Researcher: The surface this nanobody covers is a patch of helices and neighbouring loops on a DUF2493 domain-containing protein from Pseudomonadota.

The target sequence is MRVLVCGGRELNPSLVWHWLESHATEECADALGRAQHVLITHVMQGGATGADAGAEQWALSSGIPVSSFRADWEQYGRQVGPLRNTRMLAEGRPDAVIAFPGGAGTADMVRKARAAGLPVVEARI

The starting nanobody is QLQLVESGGGLVQAGGSMRLSCAASRNIANYRVGWHRQAPGKQRELVAKILLDYKDYADSVKGRFTISRDNTKNTVYLQMNSLKVEDTAVYYCAAYEFRRSDEYWGQGTQVTVSS

The two are predicted to dock like this:
């Protein structure tokens, strides 16, 4: 399955990494109503610090392909965050979203994912 | 089962305009919808996509083509302006359902741009 990870830029990437290692497969499989042996084959993240960095580190250490969807402030200005979030859904085609604690950007991603009919796993660390 | 029906294709003079419609058999407001085209002897290419408030276009059509939707009619449109002979192709509507990870395709509509 293809998984999108979002969350706060201030989170400790190591805590995000450990949560993903311990829970990501089971929580996403449960959210999809699938058997526990479902593999995570791709990780998508926004290229920021915190949750995004922890997700990238986890994917790399696990041998899982990872895509980074960085915001381009020079090209898009103040709308870069919300547009990047919708672009991640449209281009990345995730099967599930893992949302760590975060601010308005995380809330925007969760709202859009649910509007698109995607399951959202709320991760607590 | 989702069905997609394209309409609005035909013959148009270069520099002209044409509007394609993709009518869905049910609500597709939360689907990613794209217009693709395939010219003779070429691979199918995505020319426009829409998801929620996000729209994107192939470089070859930016500024000339506009994707839009009317969710009350379950319909997605492609407005094509300043048409060129190289826009001649069969145009397909495709809708991606995130929940099922399934893509649904229409039958296509021919667009022929004459010089």
């Amino acid at each position: 399955m293809r998984v999108l990870v979002c969350g706060g830029r201030e989170l400790n990437p190591s805590l995000v990494w450990h949560w993903l290692e311990s829970h990501a497969t089971e929580e996403c499989a449960d959210a999809l109503g699938r058997a526990q042996h479902v593999l995570i084959t791709h990780v998508m993240q926004g290229g920021a610090t915190g949750a995004d960095a922890g997700a990238e580190q986890w994917a790399l250490s696990s041998g899982i392909p990872v895509s980074s969807f960085r915001a381009d402030w020079e090209q898009y200005g103040r709308q870069v965050g919300p547009l990047r979030n919708t672009r991640m859904l449209a281009e990345g085609r995730p099967d599930a979203v893992i949302a760590f604690p975060g601010g308005a950007g995380t809330a925007d991603m969760v709202r859009k994912a649910r509007a698109a009919g995607l399951p959202v796993v709320e991760a607590r660390i | 089962q989702l069905q997609l029906v394209e309409s609005g294709g035909g013959l148009v003079q270069a520099g002209g305009s044409m509007r394609l419609s993709c009518a869905a058999s049910r609500n597709i407001a939360n689907y990613r919808v794209g217009w693709h085209r395939q010219a003779p002897g070429k691979q199918r290419e995505l020319v426009a996509k829409i998801l929620l408030d996000y729209k994107d276009y192939a470089d070859s059509v930016k500024g000339r083509f506009t994707i839009s939707r009317d969710n009350t009619k379950n319909t997605v449109y492609l407005q094509m302006n300043s048409l060129k002979v190289e826009d001649t192709a069969v145009y397909y509507c495709a809708a991606y359902e995130f929940r099922r990870s399934d893509e649904y395709w229409g039958q296509g509509t021919q667009v022929t741009v004459s010089s």

What does that patch offer?

Modeller: It mixes nonpolar side chains, including Leu89, Ala90 and Ala116, with charged ones, including Glu91, Arg93, Asp95 and Lys112. Numbering is sequential along each chain, with no antibody scheme. All structures and binding changes here are computed, not measured.

Researcher: With the starting nanobody as the baseline, what does Y96F+F98L do?

Modeller: It gives a predicted loss. Both CDR3 rings normally rest against target Arg93, and binder Phe98 also meets target Leu89, Ala116 and Leu118. The mutant has no reliable pose, so I can only infer that the missing hydroxyl or the smaller leucine spoils the fit.

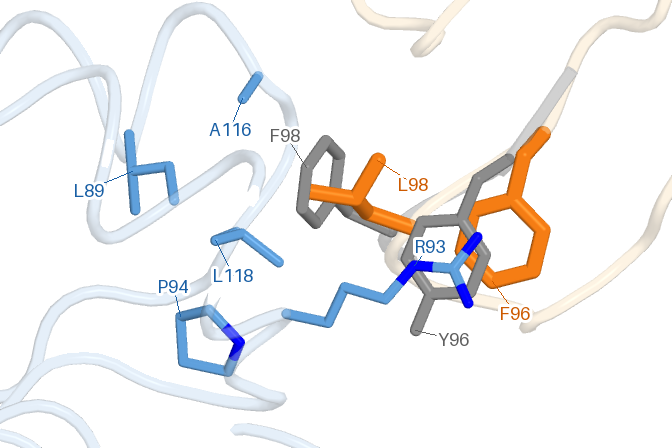
Y96F+F98L near target Leu89, Arg93, Ala116 and Leu118, with old side chains gray, new ones orange and target residues blue. Throughout, dashed lines are the polar contacts of just the one model drawn; only those that persist from model to model count as bonds in the text.

Researcher: What about Y96K+S101F?

Modeller: The calculation disfavors it. Lysine brings a positive charge to where the tyrosine meets target Arg93, and phenylalanine cannot make the serine's hydrogen bond to target Asp95. Either could matter, though the new contacts are uncertain.

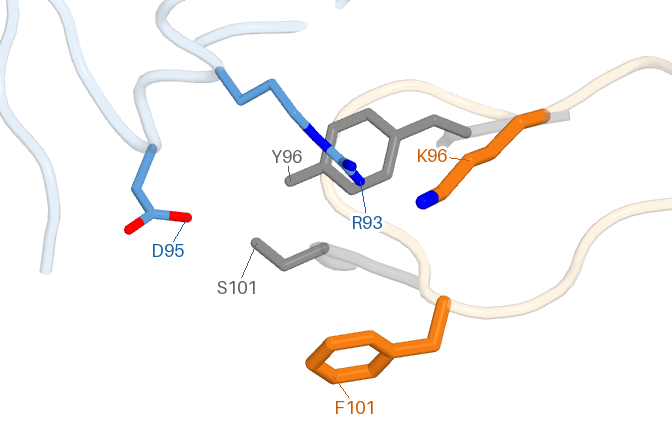
Y96K+S101F beside target Arg93 and Asp95.

Researcher: How does R32Y+Y96G fare?

Modeller: It is inferior by the score. Arg32 in CDR1 lies against target Ala90 and Arg93 and hydrogen-bonds to the Ala90 backbone. Tyrosine may not reproduce that bond, while glycine removes the ring at 96. No dependable pose separates these explanations.

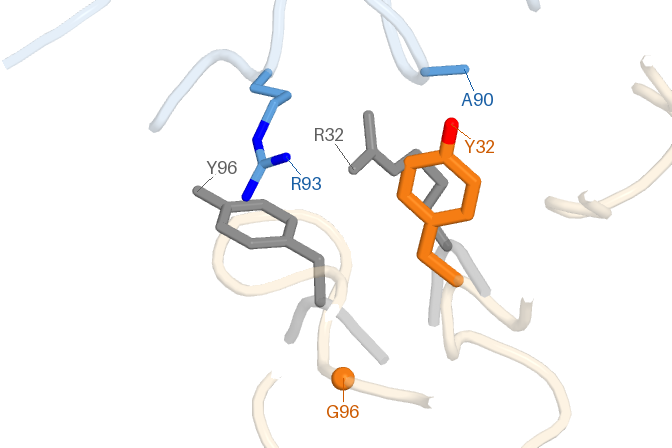
R32Y+Y96G beside target Ala90 and Arg93.

Researcher: And Y96K+R99L?

Modeller: That pair is expected to hurt. Arg99 in CDR3 only grazes target Gly117, so lysine near target Arg93 is the likelier problem, but the mutant cannot be placed with confidence.

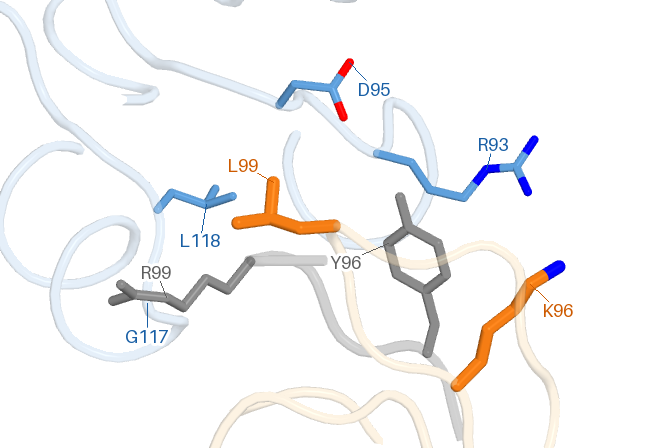
Y96K+R99L near target Arg93, Asp95 and Gly117.

Researcher: What happens with N30V+F98R?

Modeller: A loss is predicted. Asn30 in CDR1 touches target Ala116, and binder Phe98 covers a largely nonpolar spot beside target Arg93. Arginine probably suits that spot poorly, though the resulting arrangement is unclear.

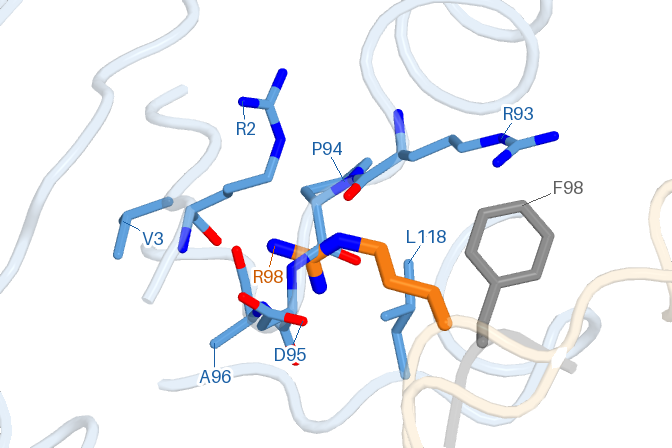
F98R laid onto the baseline pose, near target Arg93, Asp95 and Leu118.

Researcher: What about R32W+Y96D?

Modeller: It is disfavored by the calculation. Aspartate could in principle pair with target Arg93, but it gives up the ring's packing, and tryptophan may lose the bond to target Ala90. No trustworthy pose emerges.

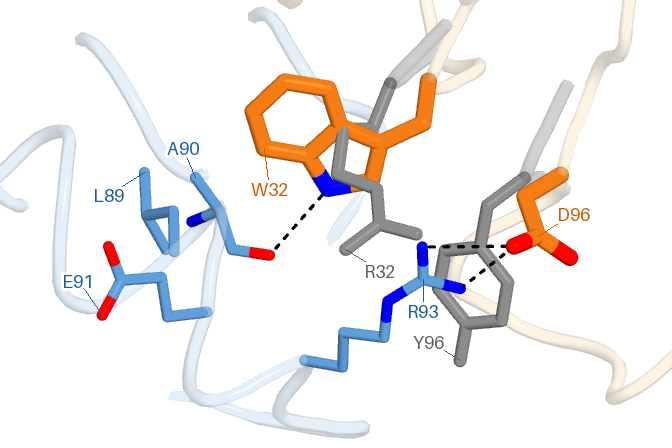
R32W+Y96D near target Ala90, Glu91 and Arg93.

Researcher: How does N30S+D102R compare?

Modeller: It is superior by the score and becomes the baseline. Serine keeps the asparagine's contact with target Ala116, and CDR3 position 102 has no steady contact before or after. Elsewhere, binder Leu52 gains packing against target Ala115, while binder Lys49 loses packing against target Glu91 but keeps their salt bridge. These shifts do not clearly explain the gain.

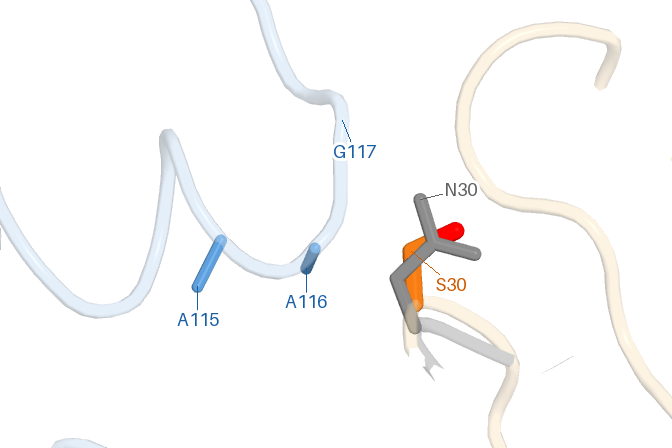
N30S beside target Ala115, Ala116 and Gly117.

Researcher: From there, what does K49D+D53N do?

Modeller: It brings a large predicted loss. In the baseline's CDR2, Lys49 pairs with target Glu91, and Asp53 pairs with target Lys112 while hydrogen-bonding to target Thr86. The mutant's pose is uncertain, but its side chains can form neither salt bridge, and aspartate at 49 may repel the glutamate.

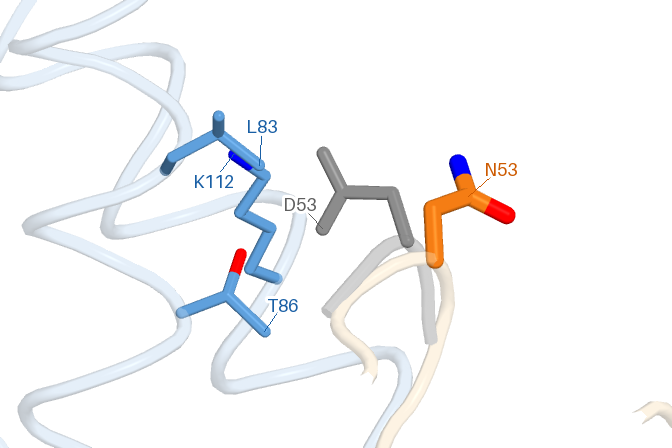
D53N laid onto the baseline pose, near target Leu83, Thr86 and Lys112.

Researcher: And K55I+D56K?

Modeller: That is a large predicted gain, and both substitutions carry into the baseline. Asp56 in CDR2 sits close to the like charge of target Glu91, whereas lysine just brushes it, so relief of repulsion is a plausible reason. Position 55 makes no steady contact either way, but its share cannot be separated. The gain comes despite binder Glu103 losing its salt bridge to target Arg93.

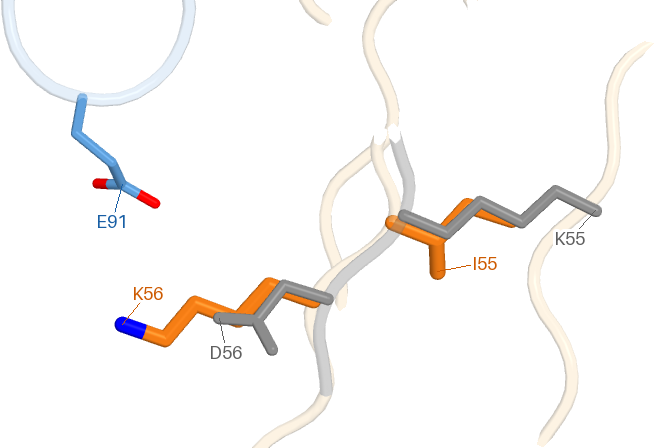
K55I+D56K with target Glu91.

Researcher: What does D53Y+K56R do?

Modeller: The calculation strongly disfavors it. Arginine preserves the positive charge at 56, so I suspect the bulky, neutral tyrosine, which replaces the aspartate holding target Thr86 and Lys112. There is no reliable pose to confirm that.

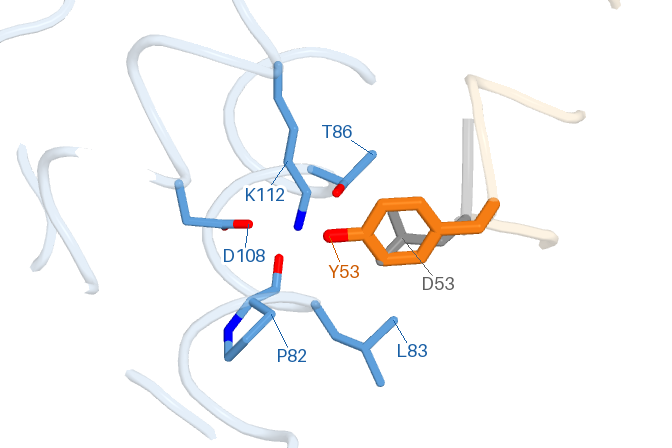
D53Y laid onto the baseline pose, near target Leu83, Thr86 and Lys112.

Researcher: How about R32L+R99G?

Modeller: It is inferior by the score. Leucine still lies against target Ala90 and Arg93 but lacks the arginine's hydrogen bond to the backbone, and position 99 still grazes target Gly117. Salt bridges appear from binder Lys56 to target Glu91 and from binder Glu103 to target Arg93, yet the lost bond or glycine's flexibility apparently outweighs them.

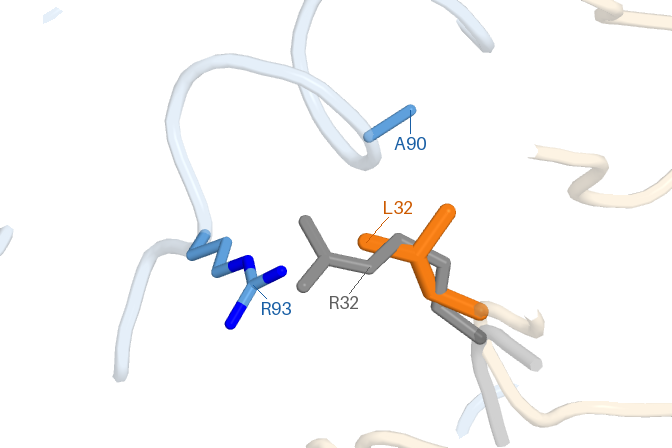
R32L beside target Ala90 and Arg93.

Researcher: What comes of K49R+D53S?

Modeller: It is expected to hurt badly. Arginine could still pair with target Glu91 as the lysine does, but serine has no charge to offer target Lys112. That points toward position 53, although the new contacts are unresolved.

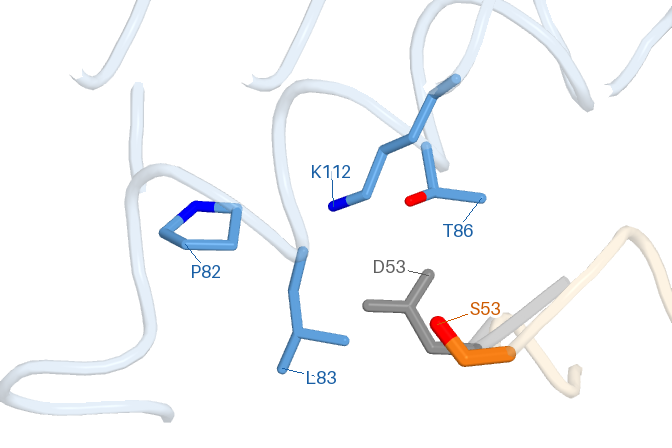
D53S laid onto the baseline pose, near target Thr86 and Lys112.

Researcher: And S30I+Y54K?

Modeller: The predicted loss is large. Tyr54 in CDR2 spreads across target Thr86, Arg87 and Ala90 and hydrogen-bonds to target Glu91. Lysine lacks that broad face and may be repelled by the arginine, while isoleucine adds bulk beside target Ala116. The mutant has no well-defined placement.

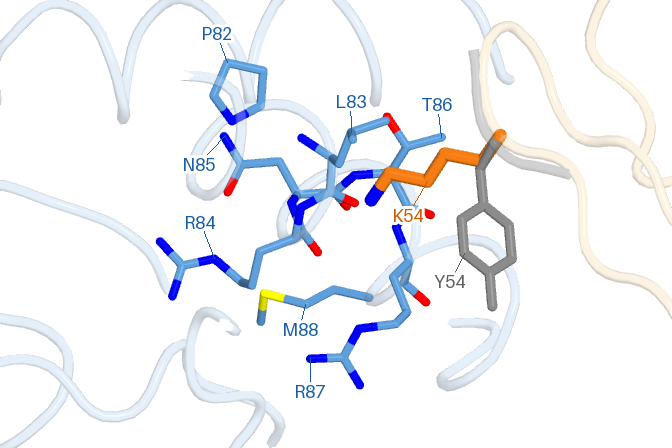
Y54K laid onto the baseline pose, near target Leu83, Thr86 and Arg87.

Researcher: Where does D53L+R99M stand?

Modeller: It is far inferior by the score. Leucine is close to aspartate in size but can make neither polar link to target Thr86 and Lys112. Since binder Arg99 hardly meets the target, those links are the likelier cost, though the pose is uncertain.

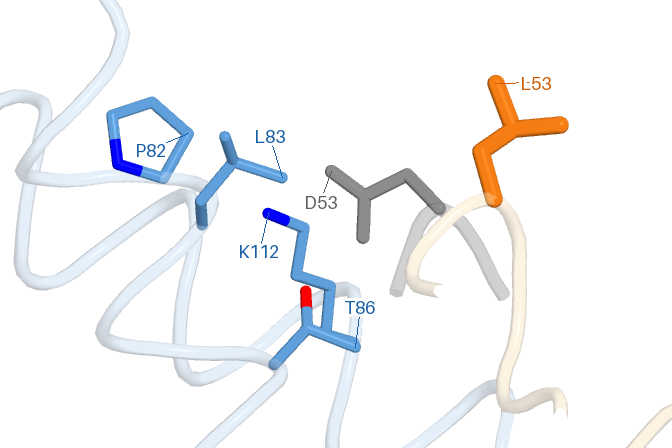
D53L laid onto the baseline pose, near target Leu83, Thr86 and Lys112.

Researcher: What about L52A+Y96E?

Modeller: It is heavily disfavored by the calculation. Leu52 in CDR2 fits against target Thr86, Lys112 and Ala115, a space alanine probably underfills. Glutamate removes the ring beside target Arg93, and despite its complementary charge no convincing pose results.

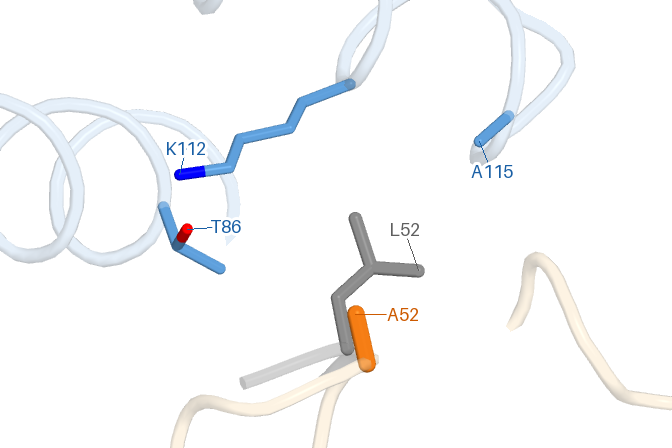
L52A laid onto the baseline pose, near target Thr86, Lys112 and Ala115.

Researcher: How does S30R+Y96F do?

Modeller: It gives a predicted loss. Arginine reaches target Gly117 as well as Ala116, phenylalanine keeps the packing on target Arg93, and binder Asp53 gains contact with target Leu83. However, binder Leu52 leaves target Ala115 and binder Ser101 loses its bond to target Asp95, which suggests a less favorable seating overall.

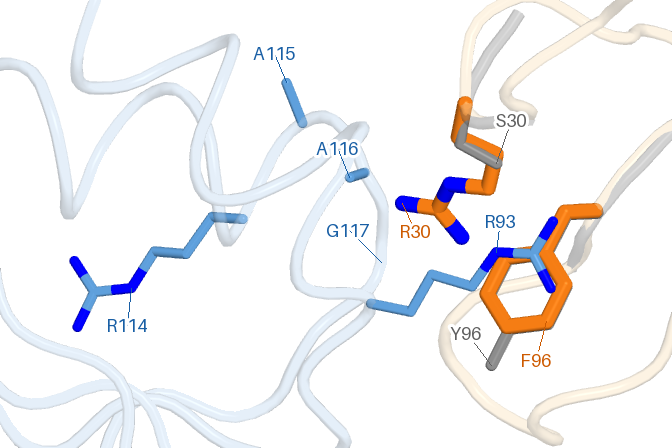
S30R+Y96F near target Arg93, Ala116 and Gly117.

Researcher: And R32F+Y54H?

Modeller: That is expected to hurt considerably. Phenylalanine cannot donate the arginine's hydrogen bond to target Ala90, and histidine may be too short to reach target Glu91 as tyrosine does. Without a dependable pose, both remain inferences.

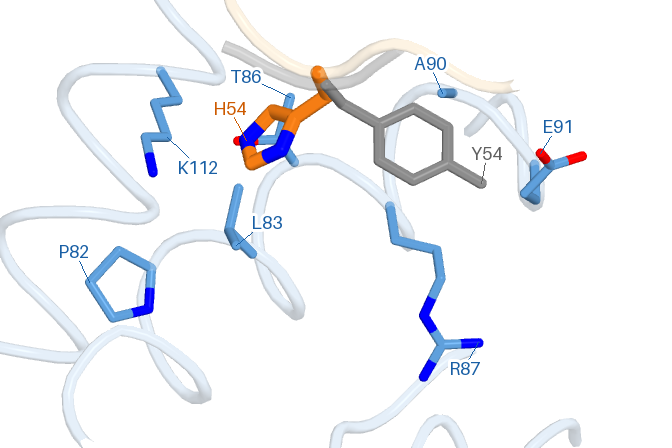
Y54H laid onto the baseline pose, near target Thr86, Arg87, Ala90 and Glu91.

Researcher: What does A29P+R99G do?

Modeller: It is far inferior by the score. CDR1 position 29 has no steady contact before or after, and glycine at 99 skims target Ala116 in addition to Gly117. Binder Leu52 loses target Ala115, but the contacts hardly explain so large a drop. Proline and glycine may alter the loops' shape or mobility.

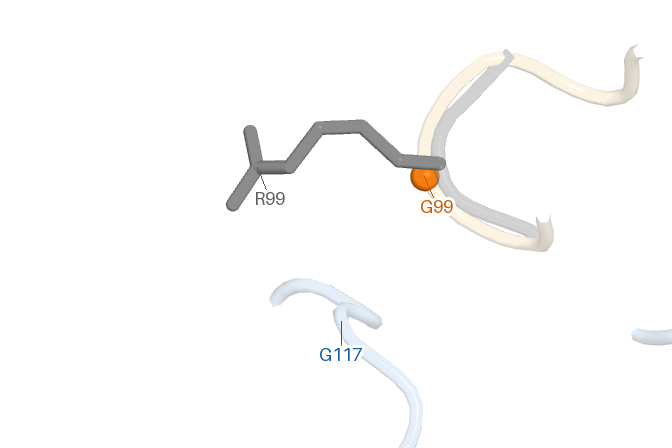
R99G beside target Gly117.

Researcher: Which design ranks highest overall?

Modeller: The one carrying N30S+K55I+D56K+D102R, which is far superior to the start by the score and has a confidently predicted interface.

Its sequence is QLQLVESGGGLVQAGGSMRLSCAASRNIASYRVGWHRQAPGKQRELVAKILLDYIKYADSVKGRFTISRDNTKNTVYLQMNSLKVEDTAVYYCAAYEFRRSREYWGQGTQVTVSS

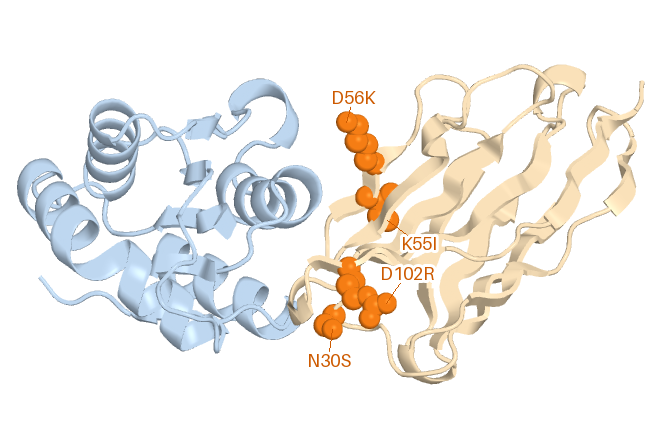
The whole complex, with the target pale blue, the binder pale orange and the side chains of N30S+K55I+D56K+D102R as orange spheres.

Researcher: So what does this target want from a binder?

Modeller: The substitutions come in pairs, so each position's role is inferred. In CDR2, the predictions favor leucines at 51 and 52 against the helices, Asp53 for target Thr86 and Lys112, and Lys49 and Tyr54 for target Glu91. Near that glutamate they prefer lysine to aspartate at 56, together with isoleucine at 55. In CDR1 they favor Arg32 for its bond to the target backbone, and a small serine at 30, which comes paired with arginine at 102. In CDR3 they favor the rings of Tyr96 and Phe98 around target Arg93, and Ser101 for target Asp95.

The calculation disfavors every mutant that removes the acid at binder position 53, or replaces Arg32 or the aromatic residues at 54, 96 and 98. It also argues for caution with proline or glycine in the loops, and against giving up existing packing and hydrogen bonds for a possible new salt bridge.